Biochemist: The target is a Streptomyces LexA repressor DNA-binding domain-containing protein, possibly just one domain of it: MEVLAEPGGRAVDVVKEAVVAAAVTGSPVPRQSGQLARAVLAPEYQRVISVLETEAAAGRDKVRARELAAALGLEAVPAKIEGVRSRAKRLAERGWIARHQSGEFSILTV

The starting binder is a nanobody: QVQLVESGGALVQPGGSLRLSCAASGFTFSTSIFRWYRQAPGKEREWVAGITSDGTATSYEDSVEGRFTISRDDARNTVYLQMNSLKPEDTAVYYCAALVWIGSTIIRNYWGQGTQVTVSS

Where do they meet?

Structural biologist: The binder's CDR1, CDR2 and framework Trp47 cover the target's helical stretch from Glu53 to Ala58 and the loop after it. CDR3 runs alongside target residues Ile107 to Val110 and reaches the loop around target Gly34. Numbering is sequential along each chain, with no antibody scheme. All structures and outcomes here are computed predictions, untested by experiment.

Biochemist: What does the binder replacement p.Ser104Pro do to binding?

Structural biologist: Predicted binding becomes far stronger, and this is now the best design so far. The CDR3 residue gives up hydrogen bonds to the backbone of target Gly34 and Gln35 but still rests against Gly34. Binder Leu99 gains contact with target Ala56, and binder Trp101 with target Glu53 and Ile107, suggesting that the loop settles differently.

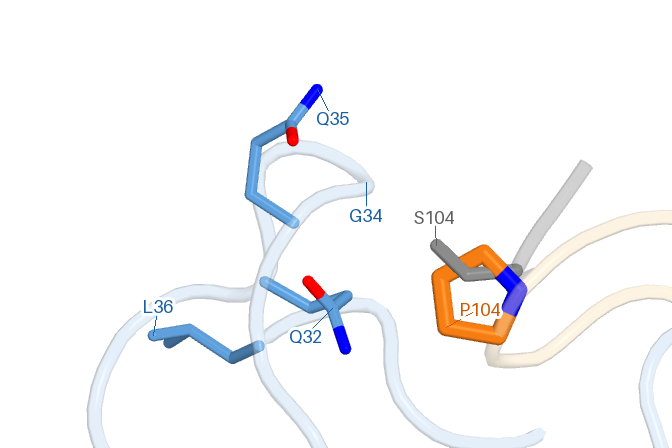
The p.Ser104Pro site, with the old side chain gray, the new one orange, and target Gln32, Gly34, Gln35 and Leu36 blue. In every panel, a dashed line is a polar contact in that particular model; a bond that most other predictions lack is treated as absent in the text.

Biochemist: Does adding p.Gly50Leu loosen the hold?

Structural biologist: Yes, the predicted hold is greatly reduced. Gly50 in CDR2 only grazes target Ala57, and with leucine the binder cannot be placed reliably. There may be too little room for a large side chain.

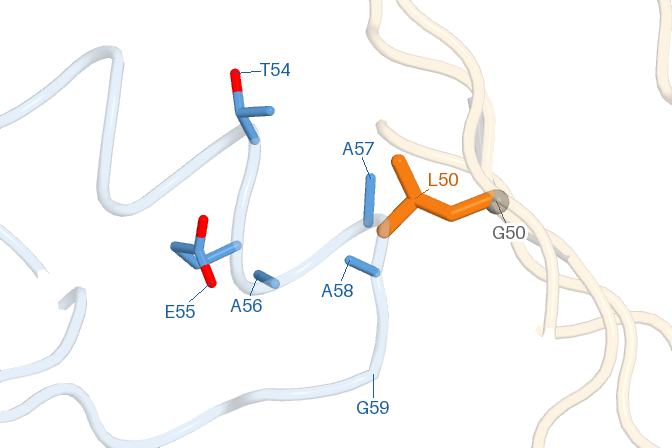
The p.Gly50Leu variant laid onto the earlier pose, beside target Thr54 through Gly59.

Biochemist: Does p.Pro104Ala weaken or strengthen binding?

Structural biologist: It weakens predicted binding sharply. Alanine still meets target Gly34, but the contacts that binder Leu99 and Trp101 gained with proline disappear, so the cost may lie elsewhere along CDR3.

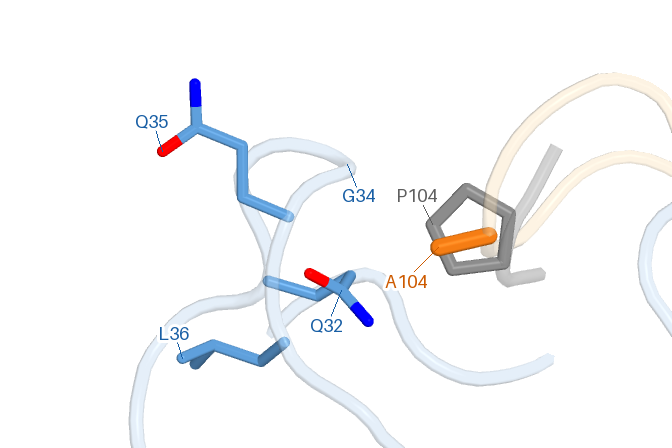
The p.Pro104Ala site with target Gln32, Gly34, Gln35 and Leu36.

Biochemist: Would p.Gly50Met bind better or worse than the best design so far?

Structural biologist: Far worse, by prediction. Methionine is more flexible than leucine, yet it too yields no dependable binding geometry. Crowding near target Ala57 is again plausible.

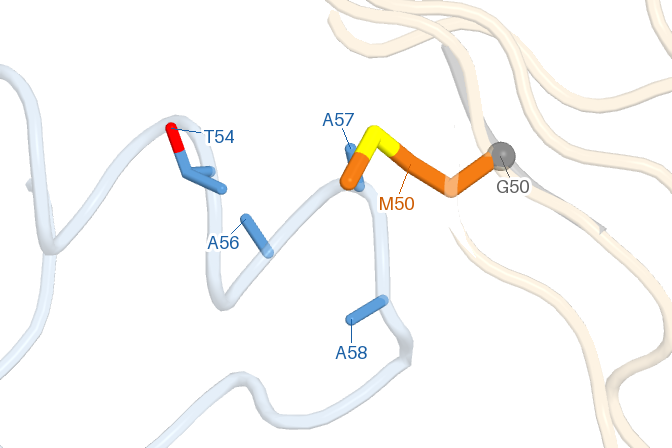
The p.Gly50Met variant laid onto the earlier pose, beside target Thr54, Ala56, Ala57 and Ala58.

Biochemist: What consequence does p.Ile106Leu have?

Structural biologist: Modelled binding becomes weaker. Either isomer touches target Val110, and binder Ile102 now does too, but binder Leu99 and Trp101 lose their contacts. Moving the side chain's branch point may shift CDR3.

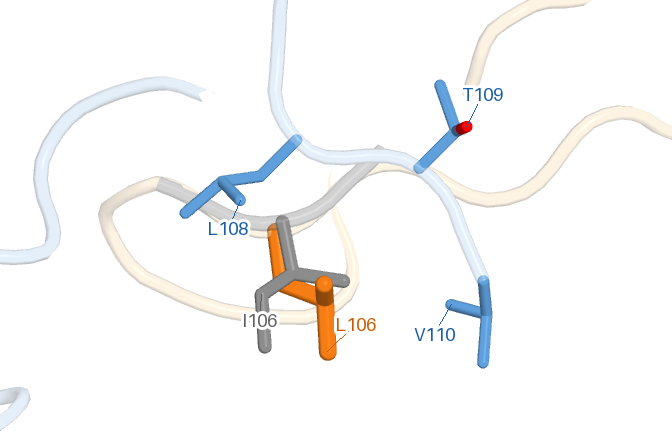
The p.Ile106Leu site with target Leu108, Thr109 and Val110.

Biochemist: Does p.Pro104Val reduce the hold?

Structural biologist: Yes, the computed hold drops steeply. Valine reaches target Gln35 as well as Gly34, but that local gain comes with the same losses at binder Leu99 and Trp101.

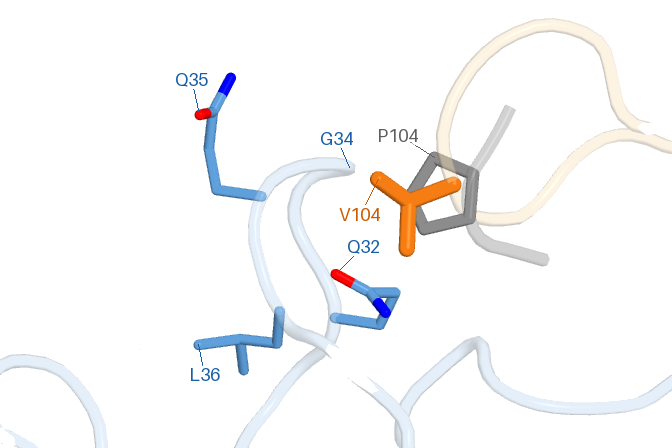
The p.Pro104Val site with target Gln32, Gly34, Gln35 and Leu36.

Biochemist: Is binding weakened or strengthened by p.Thr105Ser?

Structural biologist: Greatly weakened, in the prediction. Without threonine's methyl group, this CDR3 residue keeps target Gln32 but loses Trp96, and the binder's Leu99 and Trp101 contacts go too. The methyl probably helps seat the loop.

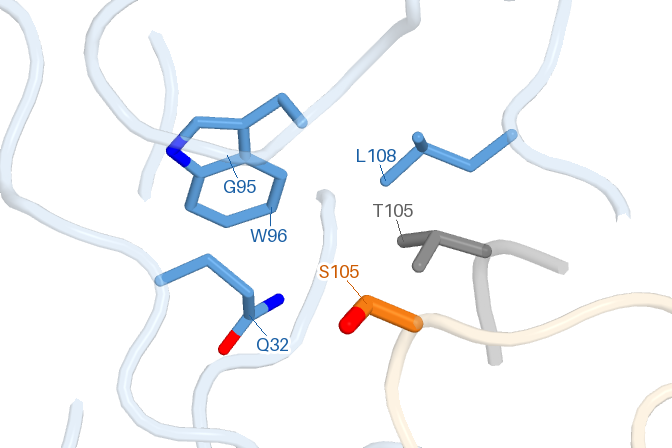
The p.Thr105Ser site with target Gln32, Gly95, Trp96 and Leu108.

Biochemist: Would p.Ser59Gln bind better or worse?

Structural biologist: It is expected to bind far worse. The longer CDR2 side chain touches target Thr54 in addition to Ala58, while binder Leu99 and Trp101 disengage. Accommodating it may tilt the binder.

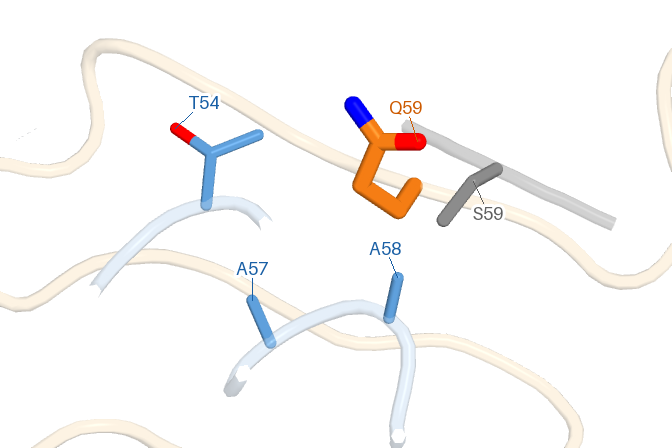
The p.Ser59Gln site with target Thr54, Ala57 and Ala58.

Biochemist: What effect does p.Ile107Val have?

Structural biologist: Predicted binding becomes stronger, so valine is carried forward with Pro104. Like isoleucine, it lies against target Ile107 and Thr109 and forms backbone-to-backbone hydrogen bonds with target Leu108 and Val110. Binder Pro104 gains target Gln35, while binder Leu99 and Trp101 lose target Ala56 and Ile107, respectively. Those contacts thus seem dispensable, and the gain has no clear explanation.

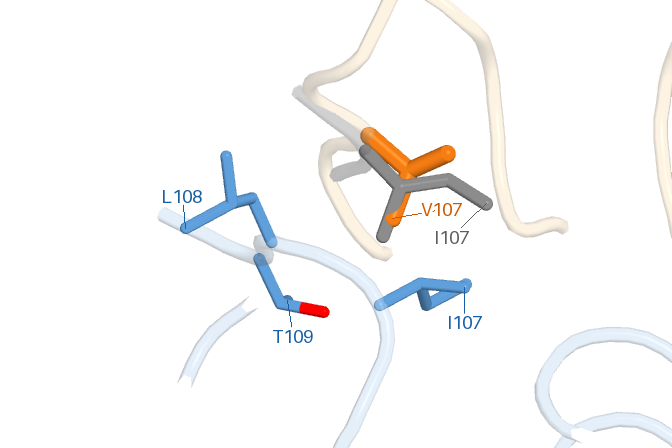
The binder's p.Ile107Val site with target Ile107, Leu108 and Thr109.

Biochemist: Does the next step, p.Trp101Tyr, loosen the hold?

Structural biologist: No, the modelled hold becomes firmer, and tyrosine joins the best design so far. Tryptophan simply leans on target Glu53, whereas tyrosine hydrogen-bonds to both Glu53 and Arg38. Its hydroxyl can donate and accept, which likely suits these charged helix residues.

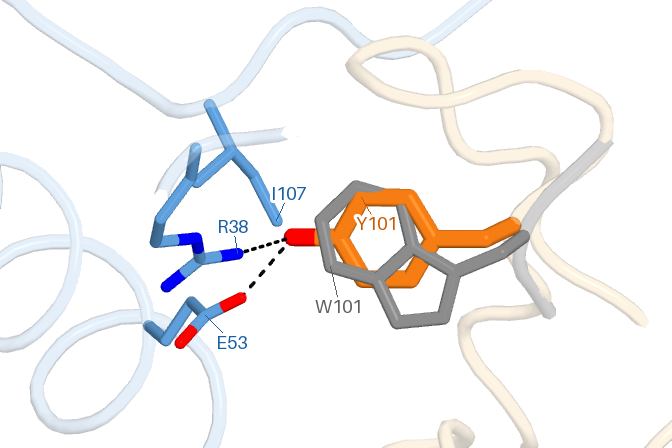
The p.Trp101Tyr site with target Arg38, Glu53 and Ile107.

Biochemist: Does p.Leu99Arg weaken or strengthen binding?

Structural biologist: It weakens computed binding greatly. This CDR3 leucine only brushes target Ala56 and Ile107. Arginine meets Ala56 and forms a salt bridge with target Asp61, but binder Trp47 loses its packing against target Ala57. Asp61 already pairs with binder Arg35, so another positive charge may be unwelcome.

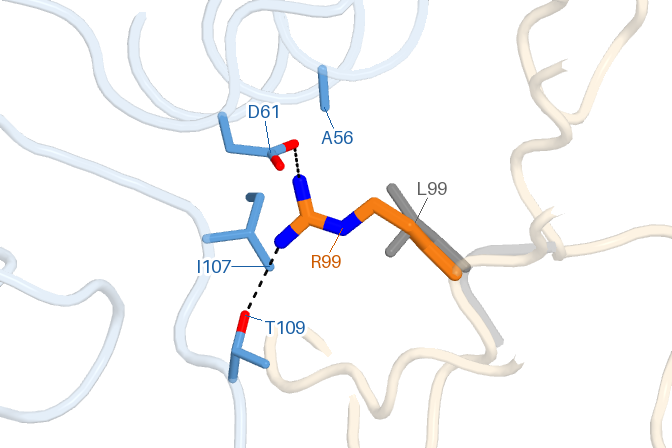
The p.Leu99Arg site with target Ala56, Asp61, Ile107 and Thr109.

Biochemist: Would p.Arg35Asn do better or worse than the best design so far?

Structural biologist: Worse, by prediction. Asparagine preserves this CDR1 position's hydrogen bond to the backbone of target Ala56, but loses contact with Ala57 and the salt bridge to Asp61. Binder Trp47 also lets go of target Ala57, and binder Thr105 of target Gln32.

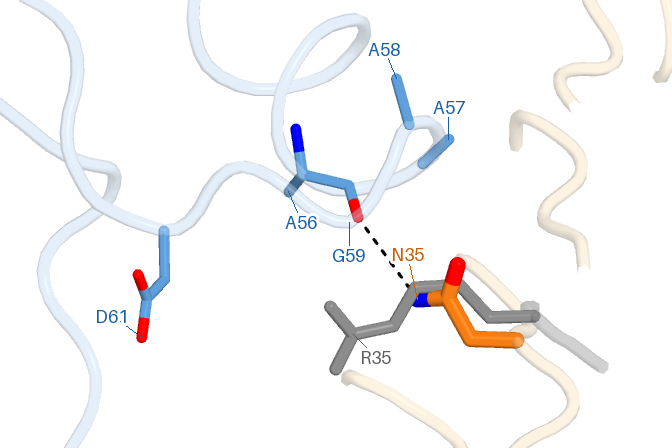
The p.Arg35Asn site with target Ala56 through Gly59 and Asp61.

Biochemist: And what follows from p.Arg35Ile?

Structural biologist: Predicted binding becomes far weaker. Isoleucine touches target Ala57 but offers neither the salt bridge nor the hydrogen bond, and binder Trp47 no longer packs against Ala57. Asparagine's milder penalty suggests that the bond to target Ala56 matters.

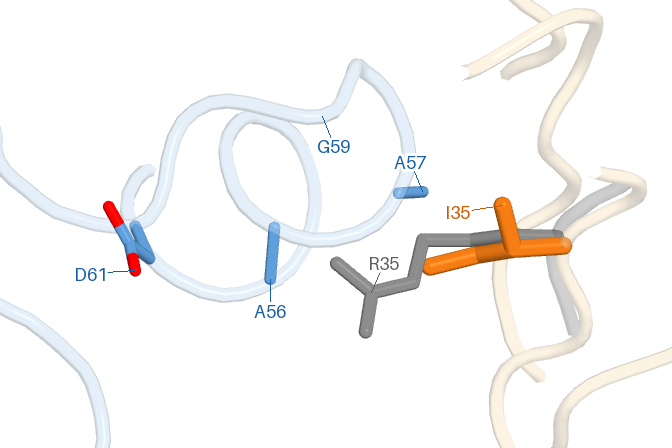
The p.Arg35Ile site with target Ala56, Ala57, Gly59 and Asp61.

Biochemist: Does p.Ile106Val reduce the hold?

Structural biologist: No, the expected hold is about the same, and isoleucine stays. Both residues contact target Leu108 and Val110. Unlike leucine, both branch at the beta carbon, which may be the shape this position prefers.

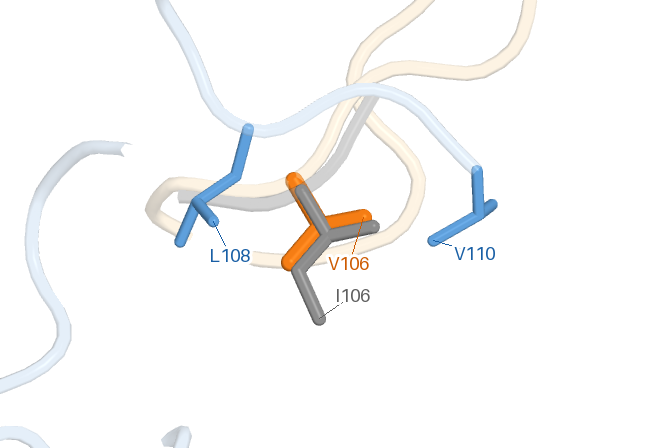
The p.Ile106Val site with target Leu108 and Val110.

Biochemist: Does p.Pro104Ile weaken or strengthen binding?

Structural biologist: Neither; predicted binding is roughly steady, and proline stays. Isoleucine keeps target Gly34 and Gln35 and adds Leu36, while binder Ile106 loses target Leu108. Its longer reach may compensate for losing proline's ring, although the alanine and valine variants lack Val107 and Tyr101, which clouds comparison with them.

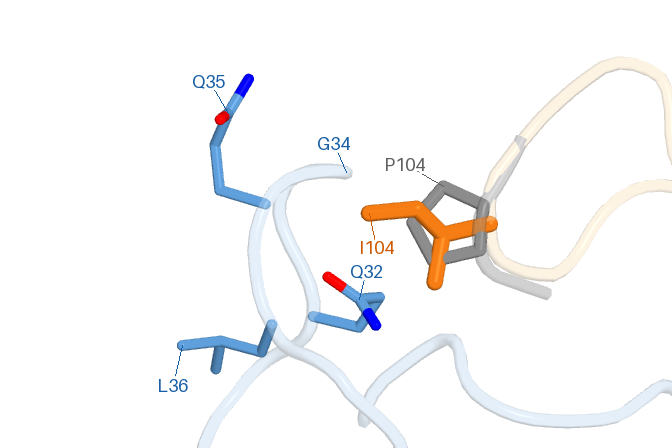
The p.Pro104Ile site with target Gln32, Gly34, Gln35 and Leu36.

Biochemist: Would p.Gly50Phe bind better or worse?

Structural biologist: Far worse, as modelled. The ring presses on target Ala57 and Ala58, and binder Leu99 regains target Ala56. However, binder Ile33 loses target Glu53 and Ala57, and binder Arg35 loses its salt bridge. The bulk seems to wedge CDR1 away.

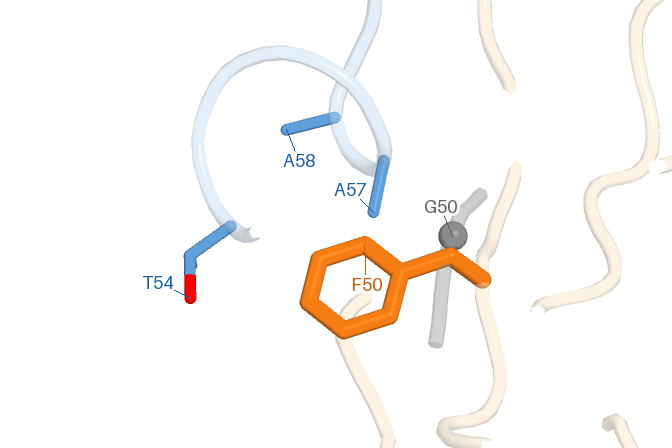
The p.Gly50Phe site with target Thr54, Ala57 and Ala58.

Biochemist: What consequence does p.Val107Ser have?

Structural biologist: Essentially none for predicted binding, so valine stays. Serine trades packing against target Ile107 and Thr109 for hydrogen bonds to Thr109 and the Leu108 backbone. The main-chain pairing with target Leu108 and Val110 persists and may be this position's chief contribution.

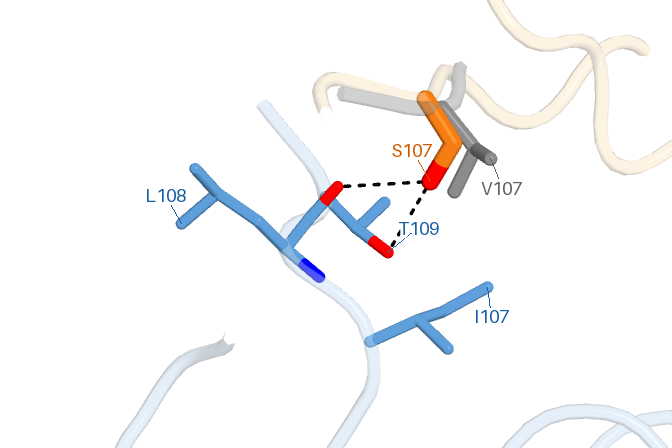
The binder's p.Val107Ser site with target Ile107, Leu108 and Thr109.

Biochemist: Does p.Thr105Trp loosen the hold?

Structural biologist: Yes, the computed hold is reduced. Tryptophan retains target Gln32 and Trp96, adds Gly34 and Leu108, and hydrogen-bonds to the Gly95 backbone, while binder Pro104 loses target Gln35. These contacts don't readily explain the decline; perhaps the large ring strains the loop.

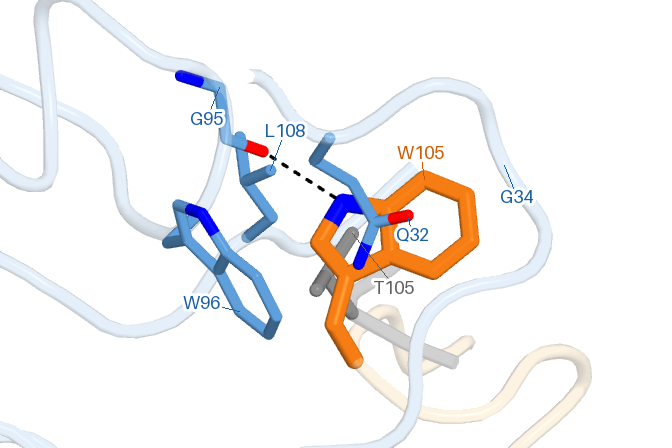
The p.Thr105Trp site with target Gln32, Gly34, Gly95, Trp96 and Leu108.

Biochemist: Does p.Ile33Ala weaken or strengthen binding?

Structural biologist: It weakens predicted binding severely. This CDR1 isoleucine spans target Glu53 and Ala57, while alanine scarcely reaches Ala57. Binder Leu99 gains target Ala56, but packing is lost between binder Trp47 and target Ala57, and between binder Thr105 and target Gln32. The larger hydrophobic side chain probably steadies the binder on the helix.

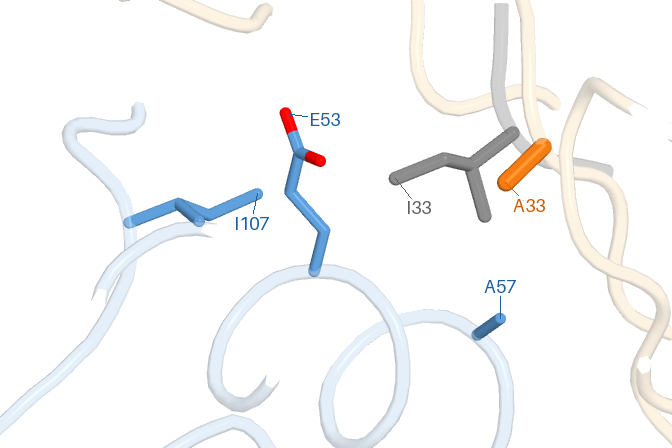
The p.Ile33Ala site with target Glu53, Ala57 and Ile107.

Biochemist: Which design ranks best overall?

Structural biologist: The one with p.Trp101Tyr + p.Ser104Pro + p.Ile107Val. It is predicted to bind far better than the start, with a confidently modelled interface. Its sequence is: QVQLVESGGALVQPGGSLRLSCAASGFTFSTSIFRWYRQAPGKEREWVAGITSDGTATSYEDSVEGRFTISRDDARNTVYLQMNSLKPEDTAVYYCAALVYIGPTIVRNYWGQGTQVTVSS

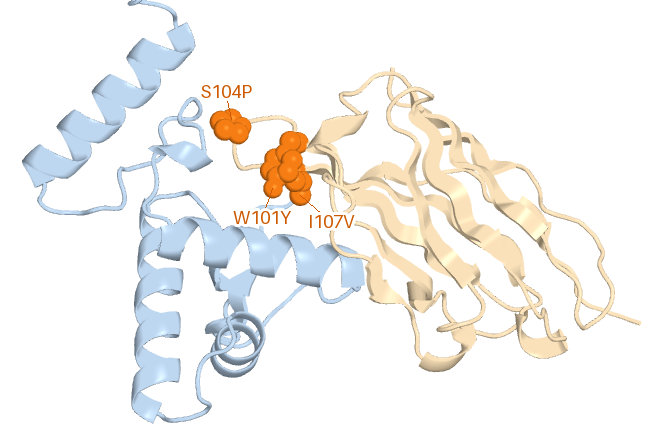
The whole final complex, with the target pale blue, the binder pale orange and the side chains that differ from the start as orange spheres.

Biochemist: So what does this target want from a binder?

Structural biologist: Around the target's helix, the predictions favor hydrophobic binder residues Ile33 and Trp47, with Arg35 bonding to target Ala56 and Asp61, and Tyr101 bridging target Arg38 and Glu53. Binder Gly50 and Ser59 are best left small.

Along the target's loops, they favor proline at binder position 104, with isoleucine comparable, threonine at 105, and isoleucine or valine at 106. Binder position 107 does best with a compact valine or serine, its backbone paired with target Leu108 and Val110.

They disfavor bulk at binder position 50, glutamine at 59, arginine at 99, alanine or valine at 104, serine or tryptophan at 105, leucine at 106, and shortening Ile33 or Arg35. Extra contacts from a larger side chain are a poor guide unless the rest of the interface stays in place.